# Tuning a minibinder against a bacterial flavoprotein domain-containing protein

Target, a flavoprotein domain-containing protein from bacteria: MRFDKFSFGFLQIDGSTYEHDVVIDHGEIRKRKKRPLSVEEDIPWKCHRLVVGTGAYGKLPVMKEVRRKAERHKVKLVILPTIKAIKALQQGSEDTNAILHVTC

Starting binder: SRAERIRRRLRRLRGGRFAEAFAEVARKYLKPEDPEEIERAVERGDITRAMDALRERAGKRAVEEAMRRGEDPEEAAERMLRMVRRAERLARQ

Co-folded model of the target and the binder:
């Protein structure tokens, strides 16, 4: 998986353009609605590491219960501003899923 | 105004509909003291760079203004992005 470009509200992965938040689940990309990350959302827990990109300015709220559920599922939860989240994904993606917020 | 200078140049390069849409964003979000990165890209005909620079600057401004006014920055960003995307679509015609 190749991250070609990130700018405000804009993400390009493997030549495809996404102008919305995305979930990356075993290399499959789907849309998520722009809202706080909560346990009620379909979070891709079946991985060893979940990388959460919190936006260009790090403003995506991540609810406390998400951290607790990550612990229960034995998932390493990595929460970073989206530019840094993308860098983390580029440095290694074995058994890694992601949630990327592309605006604030 | 910098928005009007940009509009006039873009109208000559790409046509009036794109120029108006681009200028609408520039008028709303660029301030006189902002760097002239957009103007330089327009001057060399690099429309892709001009659009990227507009998106980045307008995003920063929209968030800053929303925070200052106690408004939701995501809603302000969404409004800004609708305007930018319209200009981007017209650039491709």

All structures and binding changes described here are computed by a model, not measured.

## 1. E20D + E56D

The candidate E20D + E56D scores above the starting design and becomes the reference. Binder position 20 has no lasting target contact before or after. On helix 4, D56 still rests against target S7 and hydrogen-bonds to the target F8 backbone, and it adds a hydrogen bond to S7. Binder D52 and K60 gain backbone hydrogen bonds with target S7 and Y57, suggesting that the shorter acid helps the helix settle.

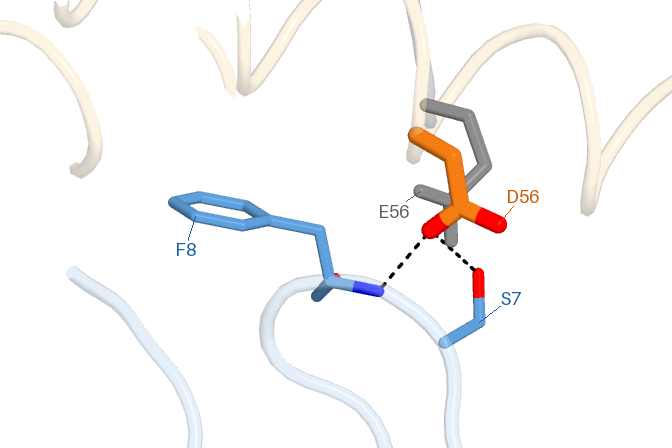
E56D beside target S7 and F8, with the old side chain gray, the new one orange and target residues blue. The close-ups each come from a single predicted structure, whose polar contacts are dashed; some don't hold up in repeat predictions, and the text doesn't count them.

## 2. D56E + M80L

Computed binding goes down with D56E + M80L. Binder E56 makes the same contacts as aspartate, though neighboring D52 loses some. On helix 5, M80 lies against target F8, whereas leucine only grazes it. A branched side chain may reach the ring less easily, but either mutation could be responsible.

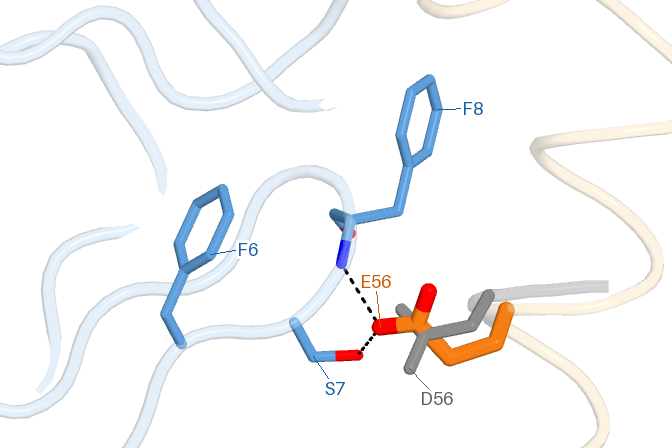
D56E near target F6, S7 and F8.

## 3. D56G + V63I + E74A + M80R

D56G + V63I + E74A + M80R scores far below the reference. The model cannot place this binder reliably, so only the old contacts offer clues. Alanine cannot reproduce binder E74's salt bridge with target K34 or its hydrogen bonds to H101, T103 and the C104 backbone. Glycine removes the side chain facing target S7, and arginine brings charge to a position that met the nonpolar target F8.

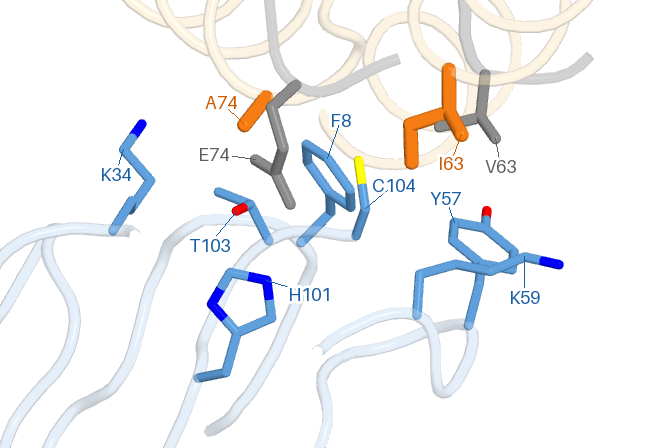
E74A and V63I among target F8, K34, Y57, H101, T103 and C104.

## 4. D52Q + E78W

The calculation strongly disfavors D52Q + E78W. In the reference, binder D52 and E78 form salt bridges with target K5 and K34, respectively. Glutamine hardly reaches K5, while tryptophan leans on K34 and T103 without offering a charge. Binder E74 also loses its bridge to K34. The added packing apparently cannot replace these charge pairs.

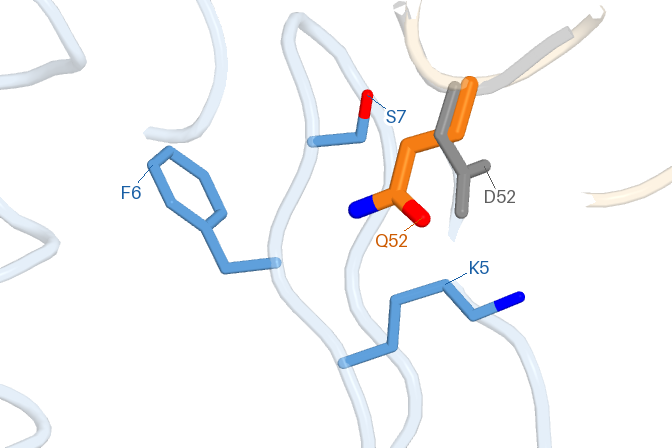
D52Q beside target K5, F6 and S7.

## 5. D52L + R55E + D56E + E74D

Predicted affinity is much lower for D52L + R55E + D56E + E74D. The binder shifts, and positions 52, 55 and 56 let go of target K5, S7, F8, F10 and E19. Reversing the charge at 55, formerly paired with E19, may contribute. Binder D74 still bridges to target K34 but no longer bonds to H101.

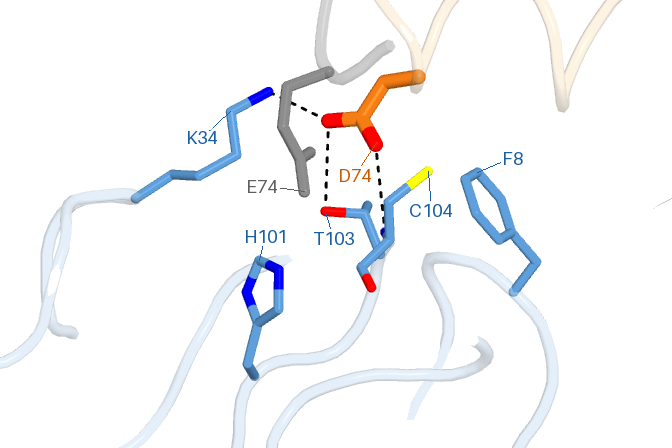
E74D with target F8, K34, H101, T103 and C104.

## 6. E78R + L81F

E78R + L81F is computed to be highly unfavorable. No dependable complex emerges. Arginine would put a positive charge where binder E78 paired with target K34, and phenylalanine might crowd target F8, which L81 contacted. Both explanations remain inferences.

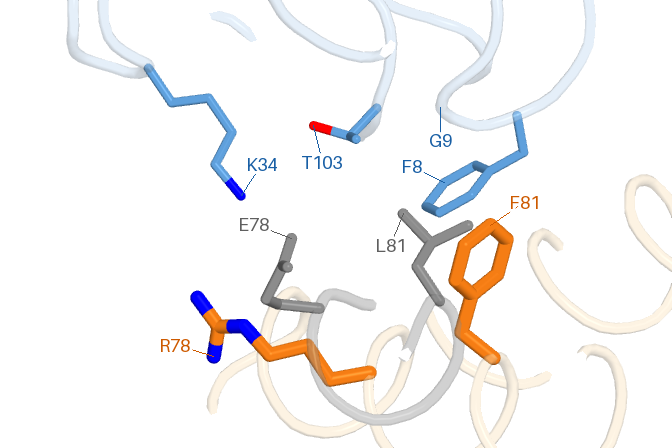
L81F and E78R near target F8, G9, K34 and T103.

## 7. R55K + V63A

With R55K + V63A, the candidate scores below the reference. Lysine preserves binder R55's packing against target S7 and F10 but loses the F8 backbone hydrogen bond and the E19 salt bridge. Alanine keeps binder V63's contact with target Y57 but not C104. Hydrogen bonds to S7 also disappear, and new contacts along helix 5 seem insufficient to compensate.

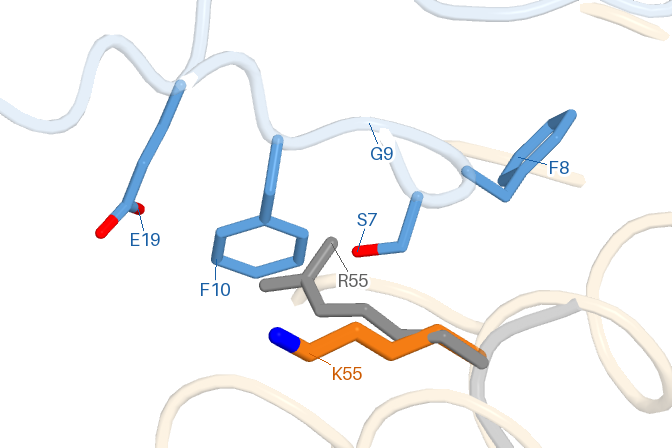
R55K alongside target S7, F8, F10 and E19.

## 8. D56S + P73Q + E74D + R85A

Computed binding drops sharply for D56S + P73Q + E74D + R85A, and the binder's placement is uncertain. Binder P73 only brushed target C104, but the other mutations shorten well-connected side chains: D56 at target S7 and F8, E74 around K34 and H101, and R85 at E19. Lost polar contacts are a plausible cause.

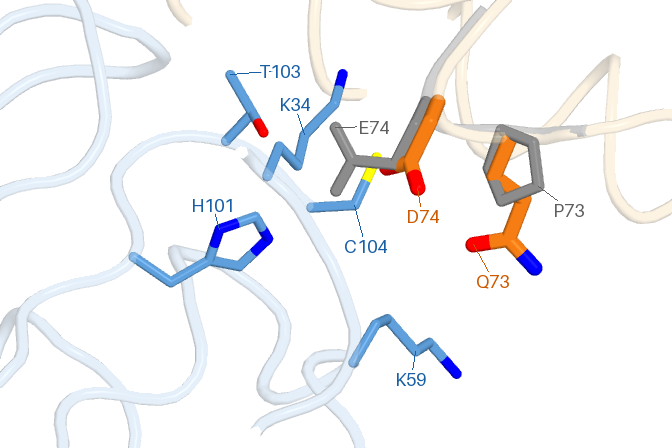
E74D and P73Q with target K34, K59, H101, T103 and C104.

## 9. R55K + G59Y

R55K + G59Y scores far below the reference, with no trustworthy arrangement of the complex. Binder G59 sits at the edge of contact with target F8 and Y57, where a tyrosine may not fit. R55K could also contribute, having lost polar contacts in candidate 7.

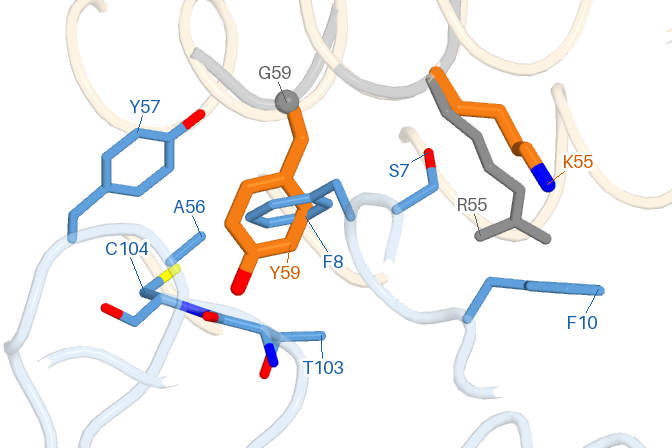
R55K and G59Y laid onto the reference pose, near target S7, F8, F10 and Y57.

## 10. P35L + M67E

Predicted affinity is higher with P35L + M67E, and both mutations enter the reference. Binder position 35 has no persistent target contact in either form. Binder M67 only skimmed target K59, whereas glutamate forms a salt bridge with it, the likelier source of the gain. Binder R85 also adds packing and a hydrogen bond to the backbone of target E19.

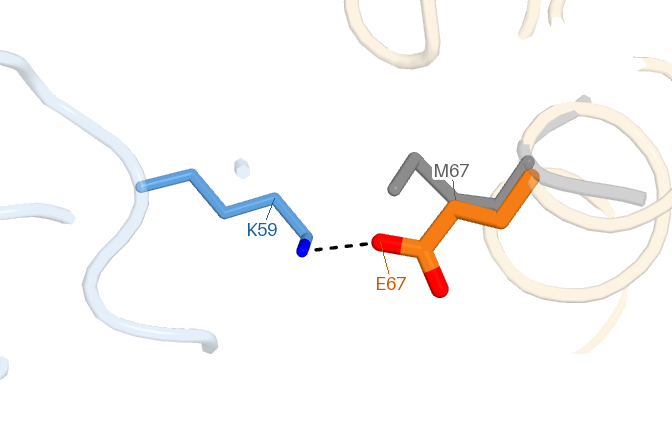
M67E beside target K59.

## 11. M80Y + L81Y

M80Y + L81Y is strongly disfavored by the calculation. Both original binder residues press against target F8, and with two tyrosines the model finds no convincing fit. This patch probably suits aliphatic side chains better than bulky rings, consistent with candidate 6.

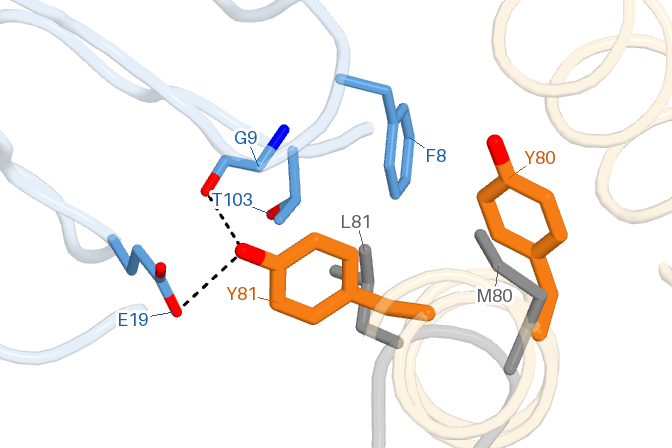
L81Y and M80Y around target F8, G9, E19 and T103.

## 12. D52E + L81A

For D52E + L81A, computed binding falls steeply, and the bound geometry is unresolved. Alanine removes most of the binder side chain that met target F8. Glutamate keeps the charge that paired with target K5 but changes its reach. Their effects cannot be separated here.

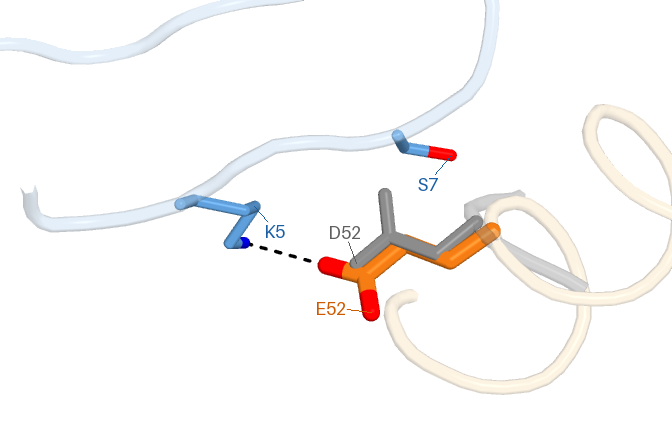
D52E near target K5 and S7.

## 13. R55Y + D56N

R55Y + D56N scores about level with the reference, which is retained. In this reference, binder R55 simply lies against target F10, and tyrosine does likewise. Binder N56 keeps the target S7 packing and F8 backbone hydrogen bond, though not the bond to S7. Helix 5 gains contacts with target G9. Charge appears dispensable at these two positions, at least when both change together.

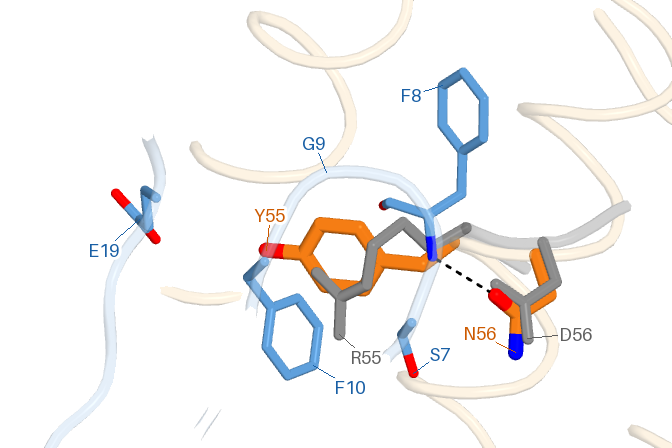
R55Y and D56N with target S7, F8, G9, F10 and E19.

## 14. D56A + E74Q

Predicted affinity is far lower with D56A + E74Q. Binder A56 loses touch with target S7 and F8. Binder Q74 still hydrogen-bonds to target H101 and T103 but gives up the K34 salt bridge and the C104 backbone bond. Losses at either site could explain the drop.

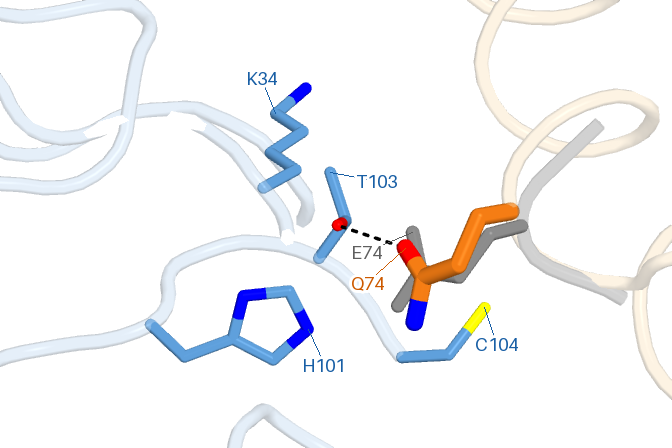
E74Q among target K34, H101, T103 and C104.

## 15. T48E + D52N + M83P + E88A

T48E + D52N + M83P + E88A is computed to be favorable and becomes the reference. Binder N52 gives up the salt bridge to target K5 but nestles against K5 and S7, hydrogen-bonding to the latter. E88A removes a negative charge near target E19, plausibly easing repulsion, although binder R85 loses its bridge there. Neither E48 nor P83 holds a target contact, and proline usually strains helices, so these two may be passengers.

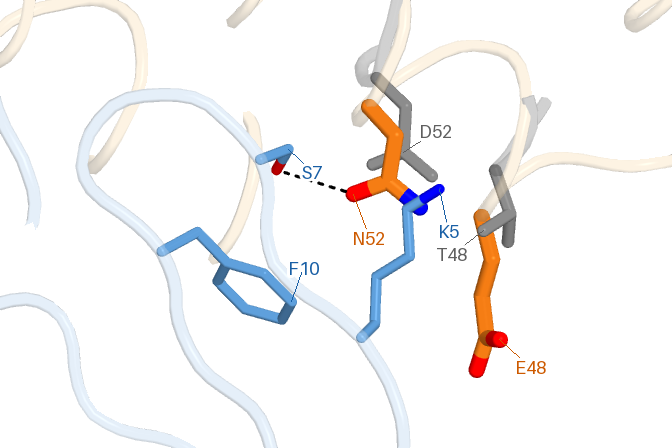
D52N and T48E near target K5, S7 and F10.

## 16. D56A + G59A + V63I + A77G

D56A + G59A + V63I + A77G scores far below the reference. Binder A59 and I63 gain packing against target F8, but G77 nearly loses the contact alanine had with it. A56 drops the F8 backbone hydrogen bond, and binder N52 stops packing against target K5 and S7. As in candidate 14, the loss of a polar side chain at 56 is a likely contributor.

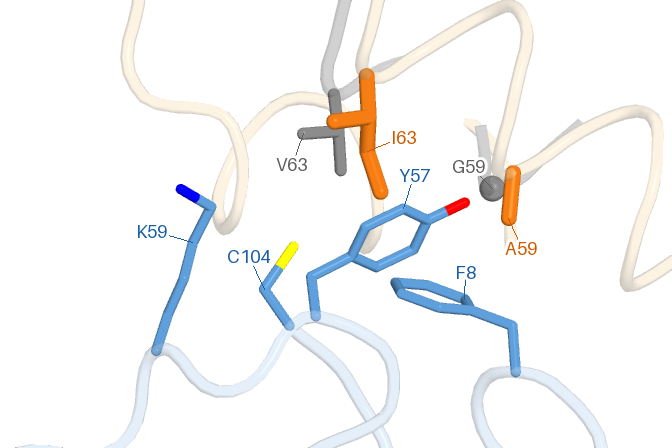
V63I and G59A beside target F8, Y57, K59 and C104.

## The resulting design

Candidate 15 is the best overall, with predicted affinity far above that of the start. It carries E20D + P35L + T48E + D52N + E56D + M67E + M83P + E88A.

Final binder: SRAERIRRRLRRLRGGRFADAFAEVARKYLKPEDLEEIERAVERGDIERAMNALRDRAGKRAVEEAERRGEDPEEAAERMLRPVRRAARLARQ

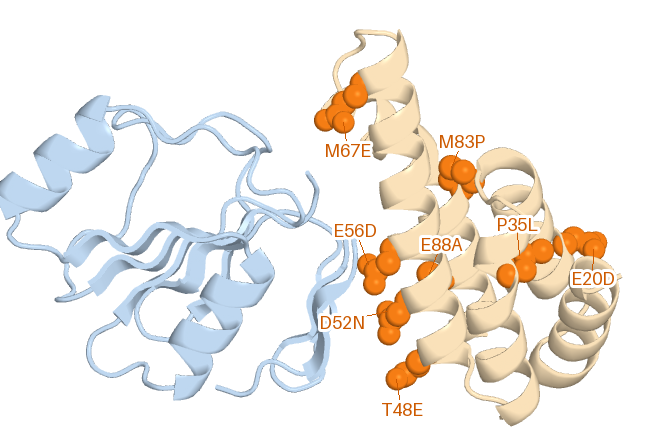
The final complex, with the target pale blue, the binder pale orange and side chains that differ from the start as orange spheres.

## What this target wants from a binder

The predictions favor nonpolar packing around target F8, bordered by polar contacts from binder helices 4 and 5. Every candidate combines mutations, so preferences at single positions are inferred.

On helix 4, they favor aspartate at 56 to bond with the target F8 backbone, with asparagine tolerated. Asparagine or aspartate suits 52, beside target K5 and S7, and arginine or tyrosine at 55 covers target F10. Binder V63 meets target Y57, and glutamate at 67 pairs with target K59.

On helix 5, they favor A77, M80 and L81 against target F8, and glutamates at 74 and 78 facing target K34, with E74 also bonding to H101, T103 and C104. Near target E19, the favored design keeps R85 and a neutral residue at 88.

The calculation disfavors combinations that shrink 56, shorten or neutralize 74, remove the acid at 78, trim 77 or 81, or place aromatic rings at 59, 80 or 81.